The target is a bacterial two-component response regulator. Its sequence: MAKVLVADDSATAVALLQNAVSEAGHVSLVATNGDDAMRLAVAEKPALILLDVVMPKVDGFQVCRRLRKQPETASTPIVIVTSKDQETDKFWGIRQGANDYITKPFEPKALADLIRKHIG

The site spans helices and loops, with aromatic side chains among charged ones. The starting design is a 64-residue minibinder with two helices: SKELEEINKASDETRKAVFKIYKASLKDKELKKLADKLVEETLDAQDEIYQAALAKEKEEEARQ

Folding the sequences together gives this model.
């Protein structure tokens, strides 16, 4: 049982992501903006971050890059979970440091499997 | 703010254009190395501009 940080500003998306985290056998922390995501990632040292790149006031791709530049979080697994589904979006997500990328809408079991892959 | 939204939107368009250059460069090792450098430099420059713009927005909010 590990901590998974869910960074998404949509209450519907957060609920779905938290359900997938629980299905994978873990507990979730929630950030609804980039500043809170950064703060919680350092303070709580989650085993995995599920990050939406579409959040107000913060480009989530840049949150991903900044997490990689900080020593405390530089190796923390990051999976991008987002509605941006173009080839360019995936390319840039990976180049900024994400370990994996899944598009919304997602199958809950597929997300739970991805969570187990990166914590396991 | 409007400025951050405009910066973010333009940054997204820039990333799409850089991706086209990157894809066109994959078949030649020297071009790929230069395109990889362009990709990393784009990420760094966009982060710097975004952080500066965010800091100025927070400074203006603190004055009000």
């Amino acid at each position: 049982m590990a901590k998974v940080l869910v960074a998404d500003d949509s209450a519907t998306a957060v609920a779905l992501l938290q359900n997938a985290v629980s299905e994978a056998g873990h507990v979730s922390l929630v950030a609804t903006n980039g500043d809170d995501a950064m703060r919680l990632a350092v303070a709580e040292k989650p085993a995995l971050i599920l990050l939406d790149v579409v959040m107000p006031k913060v480009d989530g791709f840049q949150v991903c890059r900044r997490l990689r530049k900080q020593p405390e979080t530089a190796s923390t697994p990051i999976v991008i979970v987002t509605s941006k589904d173009q080839e360019t979006d995936k390319f840039w997500g990976i180049r900024q440091g994400a370990n994996d990328y899944i598009t919304k809408p997602f199958e809950p079991k597929a997300l739970a499997d991805l969570i187990r892959k990166h914590i396991g | 703010s409007k400025e951050l939204e405009e910066i973010n939107k333009a940054s997204d368009e820039t990333r799409k254009a850089v991706f086209k250059i990157y894809k066109a460069s994959l078949k030649d090792k020297e071009l790929k190395k230069l395109a990889d450098k362009l990709v990393e430099e784009t990420l760094d420059a966009q982060d710097e501009i975004y952080q500066a713009a965010l800091a100025k927005e927070k400074e203006e909010e603190a004055r009000q």

Every structure and binding effect described here is computed, not measured.

Binder Arg15 touches target Asp59 and Trp92, binder Glu40 pairs with target Arg65 and Arg95, and binder Tyr50 rests on target Gln62. What is the net effect of combining Arg15Ala, Glu40Leu and Tyr50His?

Prediction: A net loss in binding. No reliable pose emerges, and the substitutions cannot be judged separately. The starting sequence remains the working design, which changes only when a variant improves on it.

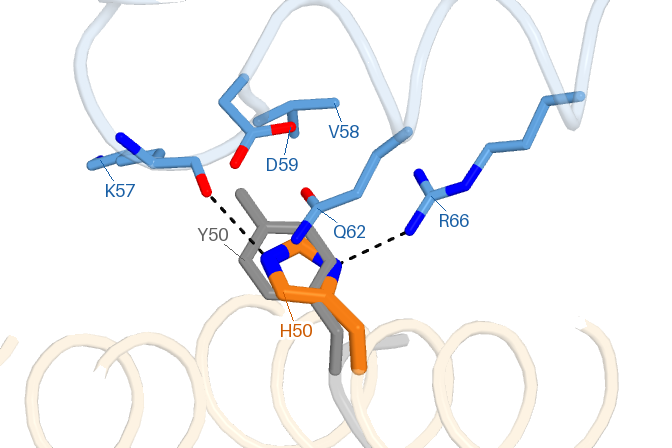
Tyr50His near target Asp59 and Gln62, with the old side chain gray, the new orange and target residues blue. These views use one predicted model apiece and draw its polar contacts as dashes; the text follows the consensus of the predictions, so the two can differ.

Binder Tyr22 lies against target Phe91. Does the Tyr22Val variant hold on as well?

Prediction: No, it holds less well. Its placement is uncertain, but valine may be too short to reach the ring.

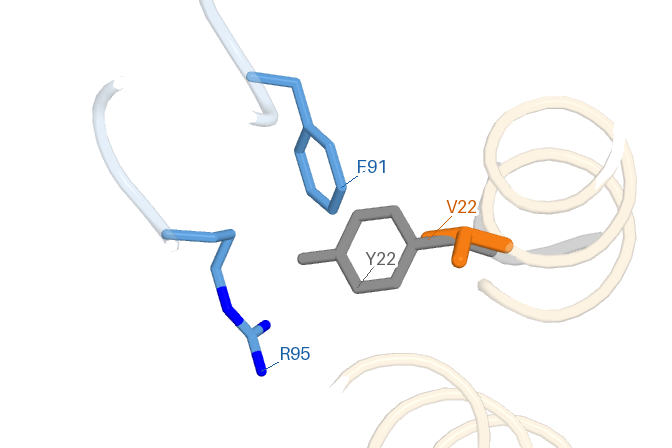
Tyr22Val beside target Phe91 and Arg95.

Binder Arg15 forms a salt bridge with target Asp59 and a backbone hydrogen bond with Trp92. How does Arg15Trp affect affinity?

Prediction: Affinity decreases. Losing the positive charge is a plausible cause, though no dependable structure shows it.

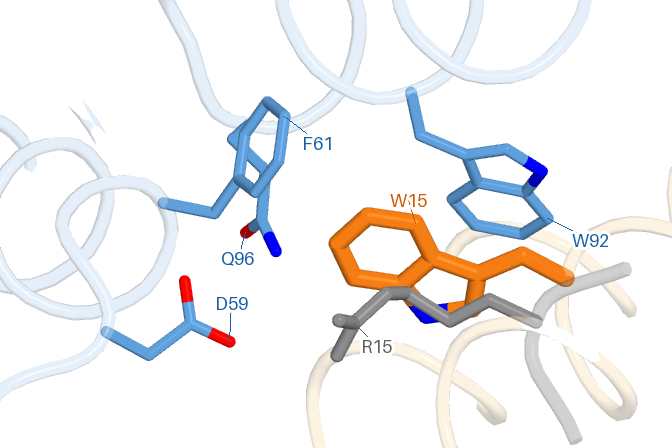
Arg15Trp near target Asp59 and Trp92.

On the binder's second helix, Leu43 nestles among target Arg65, Trp92, Arg95 and Gln96. What is the net effect of Leu43Met?

Prediction: A large gain in binding. Methionine keeps the same neighbors, and its longer, flexible chain probably fits them better. Binder Arg15 also gains contact with target Phe61. This becomes the working design.

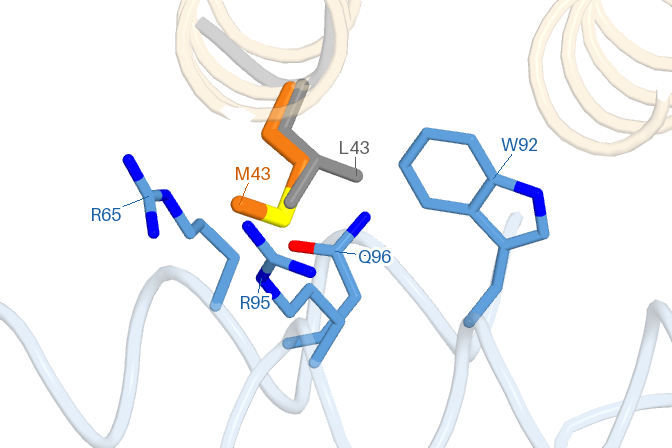
Leu43Met among target Arg65, Trp92, Arg95 and Gln96.

Farther along, binder Gln51 leans on target Arg66. Does the Gln51Met variant hold on as well?

Prediction: Yes, and even better. Methionine keeps that contact and reaches target Met38, likely adding nonpolar packing. The substitution is carried forward.

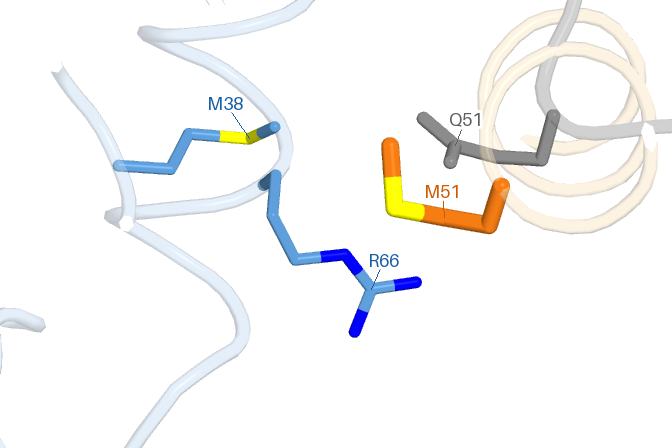
Gln51Met beside target Met38 and Arg66.

Binder Asp36, Glu57 and Lys58 form salt bridges with target Arg95, Lys57 and Asp35, respectively. How do Asp36Glu, Glu57Asp and Lys58Arg together affect affinity?

Prediction: Affinity increases. Each bridge survives, although binder Arg58 sits near the like-charged target Arg39, and binder Asn8 gains contacts with the target loop around Val58. No single substitution can take the credit; all three join the working design.

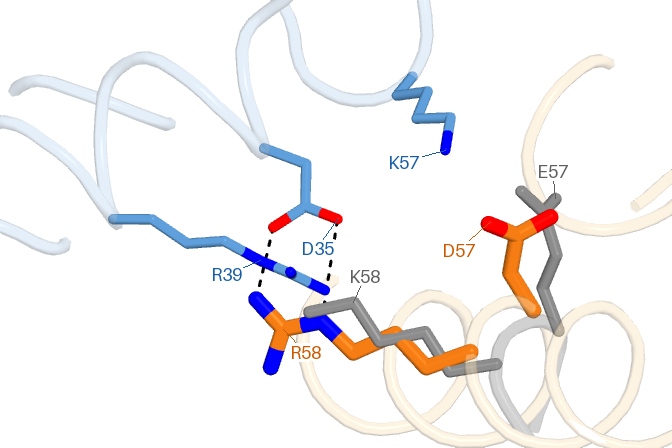
Lys58Arg and Glu57Asp near target Asp35, Arg39 and Lys57.

Binder Arg15 now lies against target Phe61 and Trp92 while pairing with Asp59. What is the net effect of Arg15Leu?

Prediction: A large loss in binding. The pose is unresolved, but a purely nonpolar chain apparently cannot replace one that also supplies charge.

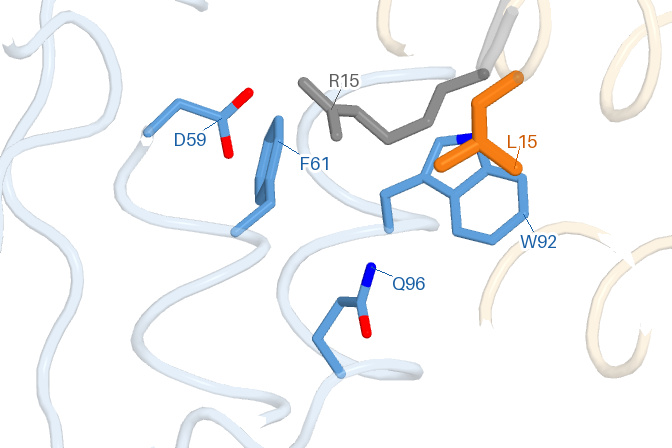
Arg15Leu, laid onto the earlier design's pose, near target Asp59, Phe61 and Trp92.

On the first helix, binder Asp12 pairs with target Lys84 but sits near the like-charged Asp89. Does the Asp12Trp variant hold on as well?

Prediction: No, it holds less well. Tryptophan meets target Phe61, which seemingly fails to repay the lost salt bridge.

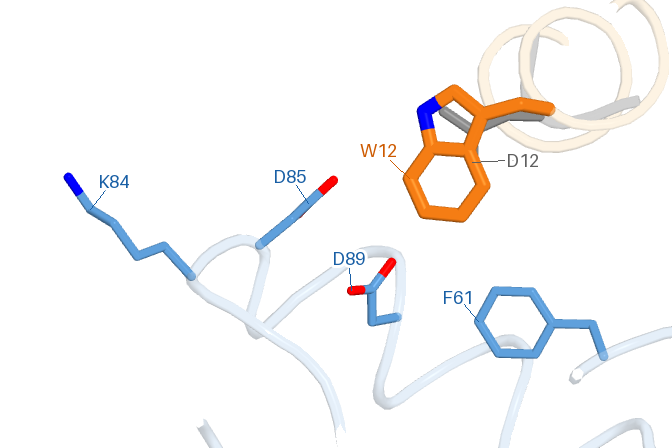
Asp12Trp near target Phe61, Lys84 and Asp89.

How does affinity respond to Arg15Ser, which puts a small polar side chain where the binder meets target Asp59, Phe61 and Trp92?

Prediction: Affinity decreases sharply. Serine keeps the packing and backbone hydrogen bond with target Trp92, suggesting that the missing Asp59 and Phe61 contacts matter.

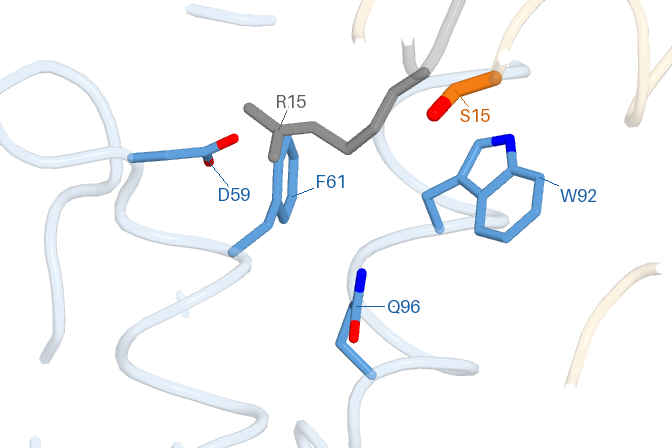
Arg15Ser near target Asp59, Phe61 and Trp92.

One turn along, binder Phe19 covers target Glu87, Thr88 and Phe91. What is the net effect of Phe19Ala?

Prediction: A net loss in binding. Alanine still touches target Thr88 and Phe91 but misses Glu87, and presumably buries less surface.

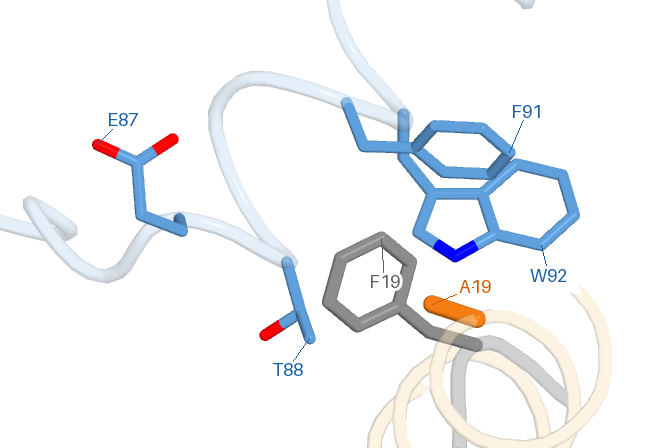
Phe19Ala beside target Glu87, Thr88 and Phe91.

Late in the second helix, binder Leu54 rests on target Asp35 and Val58. Does the Leu54Arg variant hold on as well?

Prediction: No, its hold weakens. Arginine gains a salt bridge to target Asp35 but leaves Val58. A charge pair must compete with water, so it may be worth less than the packing it replaces.

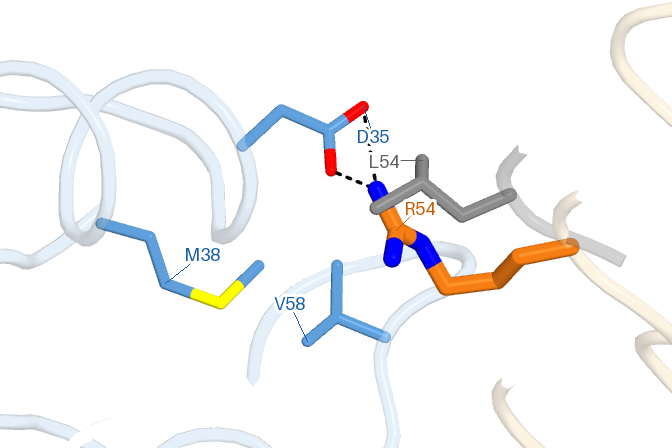
Leu54Arg near target Asp35 and Val58.

Binder Met43 sits among target Arg65, Trp92, Arg95 and Gln96. How does the reversal Met43Leu affect affinity?

Prediction: Affinity decreases. Leucine has the same partners, so their identity does not explain the difference; its branched shape may fit less snugly.

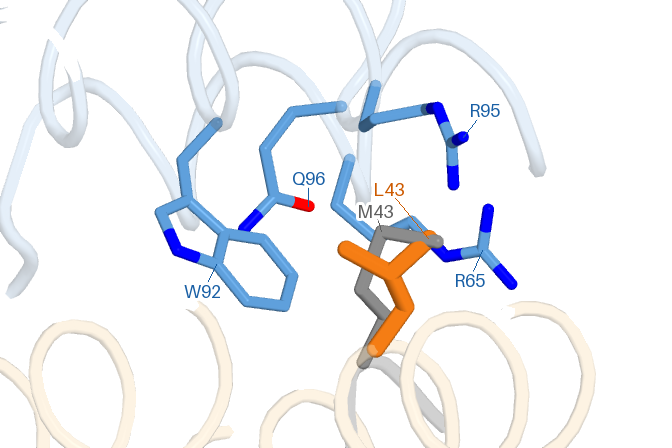
Met43Leu among target Arg65, Trp92, Arg95 and Gln96.

What is the net effect of Arg15Glu, which reverses the binder charge paired with target Asp59?

Prediction: A large loss in binding. Glutamate retains the contacts with target Trp92 but loses Phe61 and cannot pair with Asp59. Every replacement tried here removes the positive charge, the likely common cause.

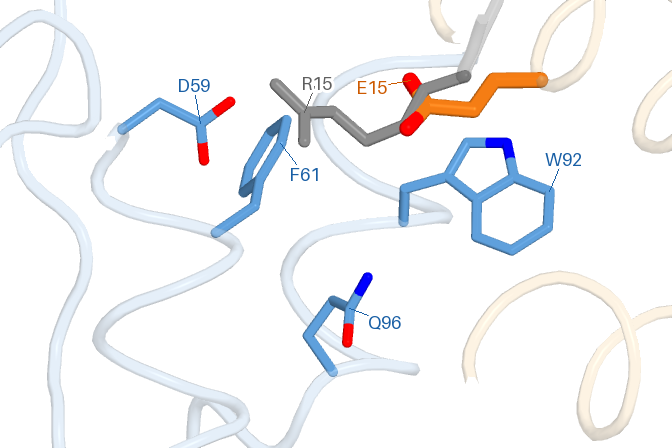
Arg15Glu near target Asp59, Phe61 and Trp92.

With Met43His at the position touching target Arg65, Trp92, Arg95 and Gln96, does the binder hold on as well?

Prediction: No, it holds far less well. No trustworthy pose is found. A rigid, polar ring probably suits this niche less than a pliable, nonpolar chain.

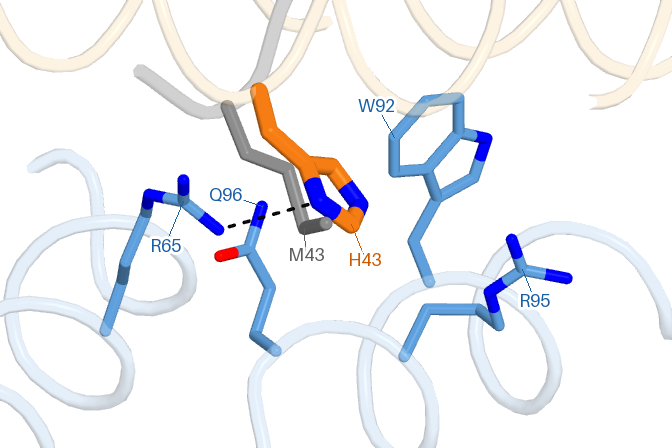
Met43His among target Arg65, Trp92, Arg95 and Gln96.

Binder Phe19 covers target Glu87, Thr88 and Phe91, binder Gln46 grazes target Gln62 and Gln96, and binder Asp57 pairs with target Lys57. How do Phe19Arg, Gln46Asn and Asp57Glu together affect affinity?

Prediction: Affinity decreases sharply. The binder shifts, placing its Arg19 against target Phe61 and Trp92, near the positive Lys84, while the other new residues make no lasting contact. Losing the ring may contribute, but that effect is not isolated.

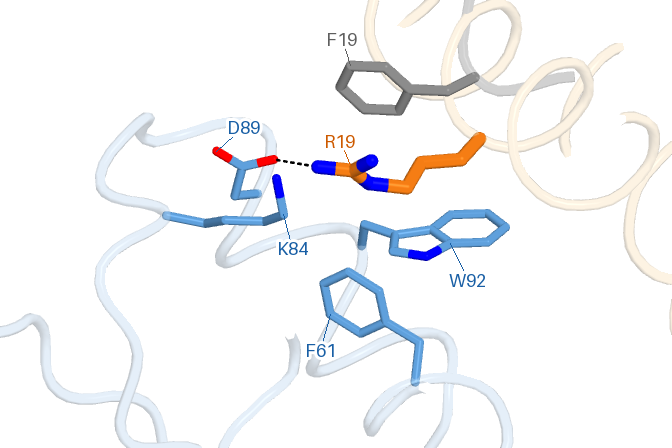
Phe19Arg, with the old binder laid onto the new pose, near target Phe61, Lys84 and Trp92.

Binder Glu6 has no stable partner, binder Asn8 hydrogen-bonds to the target loop, and binder Asp47 engages target Gln62, Arg66 and Lys69. What is the net effect of Glu6Lys, Asn8Ala and Asp47Glu?

Prediction: A net loss in binding. Alanine merely touches target Asp59, and the new glutamate pairs with target Arg65 and Lys69. Lost hydrogen bonds may be responsible, though the blame cannot be divided.

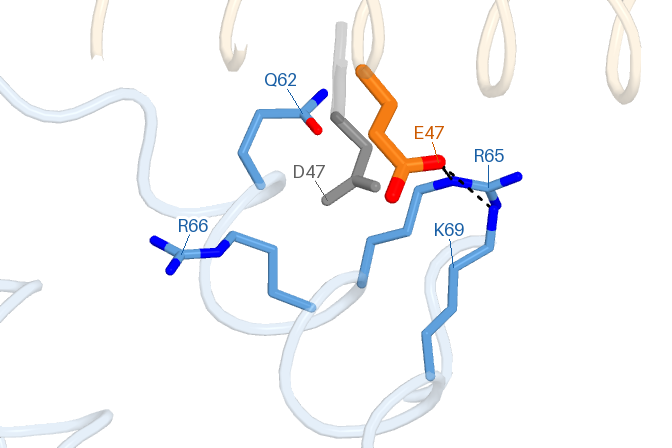
Asp47Glu near target Gln62, Arg65, Arg66 and Lys69.

Phe19Ile replaces the ring lying on target Glu87, Thr88 and Phe91 with a branched chain. Does this variant hold on as well?

Prediction: No, it holds far less well. Isoleucine touches target Thr88, Phe91 and Trp92, while binder Arg15 trades its bridge with target Asp59 for one with Asp89. That disturbance may explain why isoleucine costs more than alanine.

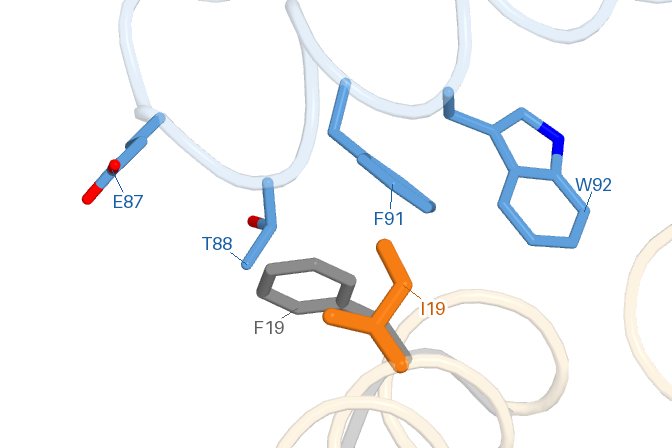
Phe19Ile beside target Glu87, Thr88, Phe91 and Trp92.

Binder Asn8 hydrogen-bonds to the backbone of target Met55 and Asp59 and touches Lys57 and Val58. How does Asn8Leu affect affinity?

Prediction: Affinity decreases. Leucine lies against target Lys57, Val58 and Asp59, but its side chain cannot form hydrogen bonds, which probably accounts for the drop.

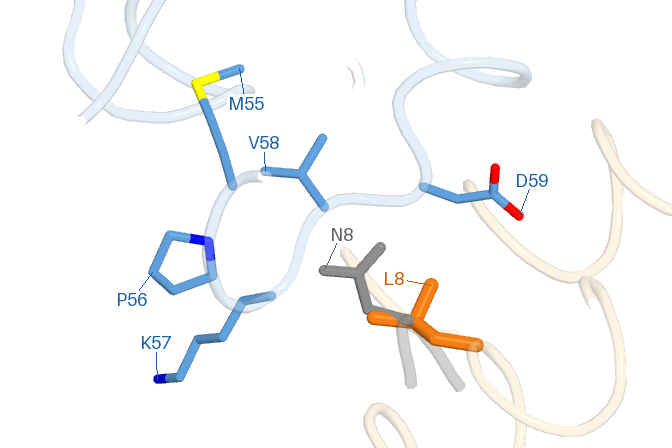
Asn8Leu beside the target loop from Met55 to Asp59.

The best design overall carries Asp36Glu, Leu43Met, Gln51Met, Glu57Asp and Lys58Arg, and is predicted to bind far better than the start, with a confidently modelled interface. Its sequence: SKELEEINKASDETRKAVFKIYKASLKDKELKKLAEKLVEETMDAQDEIYMAALAKDREEEARQ

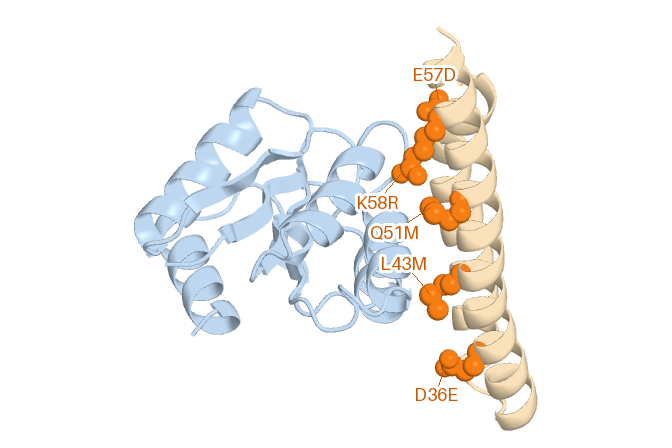
The whole final complex, with the target pale blue, the binder pale orange and side chains that differ from the start as orange spheres.

What, then, does this target want? The predictions favor close packing around its Phe91 and Trp92, supplied by a flexible methionine at binder position 43 and aromatic rings at 19 and 22. They strongly favor arginine at binder position 15, where one side chain both pairs with target Asp59 and lies against Phe61 and Trp92.

Around that core, they favor a hydrogen-bonding asparagine at binder position 8, an acid at 12, and nonpolar chains at 51 and 54. Acids at 36 and 57 and a base at 58 complement the target's charges, though those substitutions are supported only as a group. The predictions argue against removing the charge at 15, replacing the rings at 19 or 22, putting leucine or histidine at 43, and giving up an established contact for a new one at 12 or 54.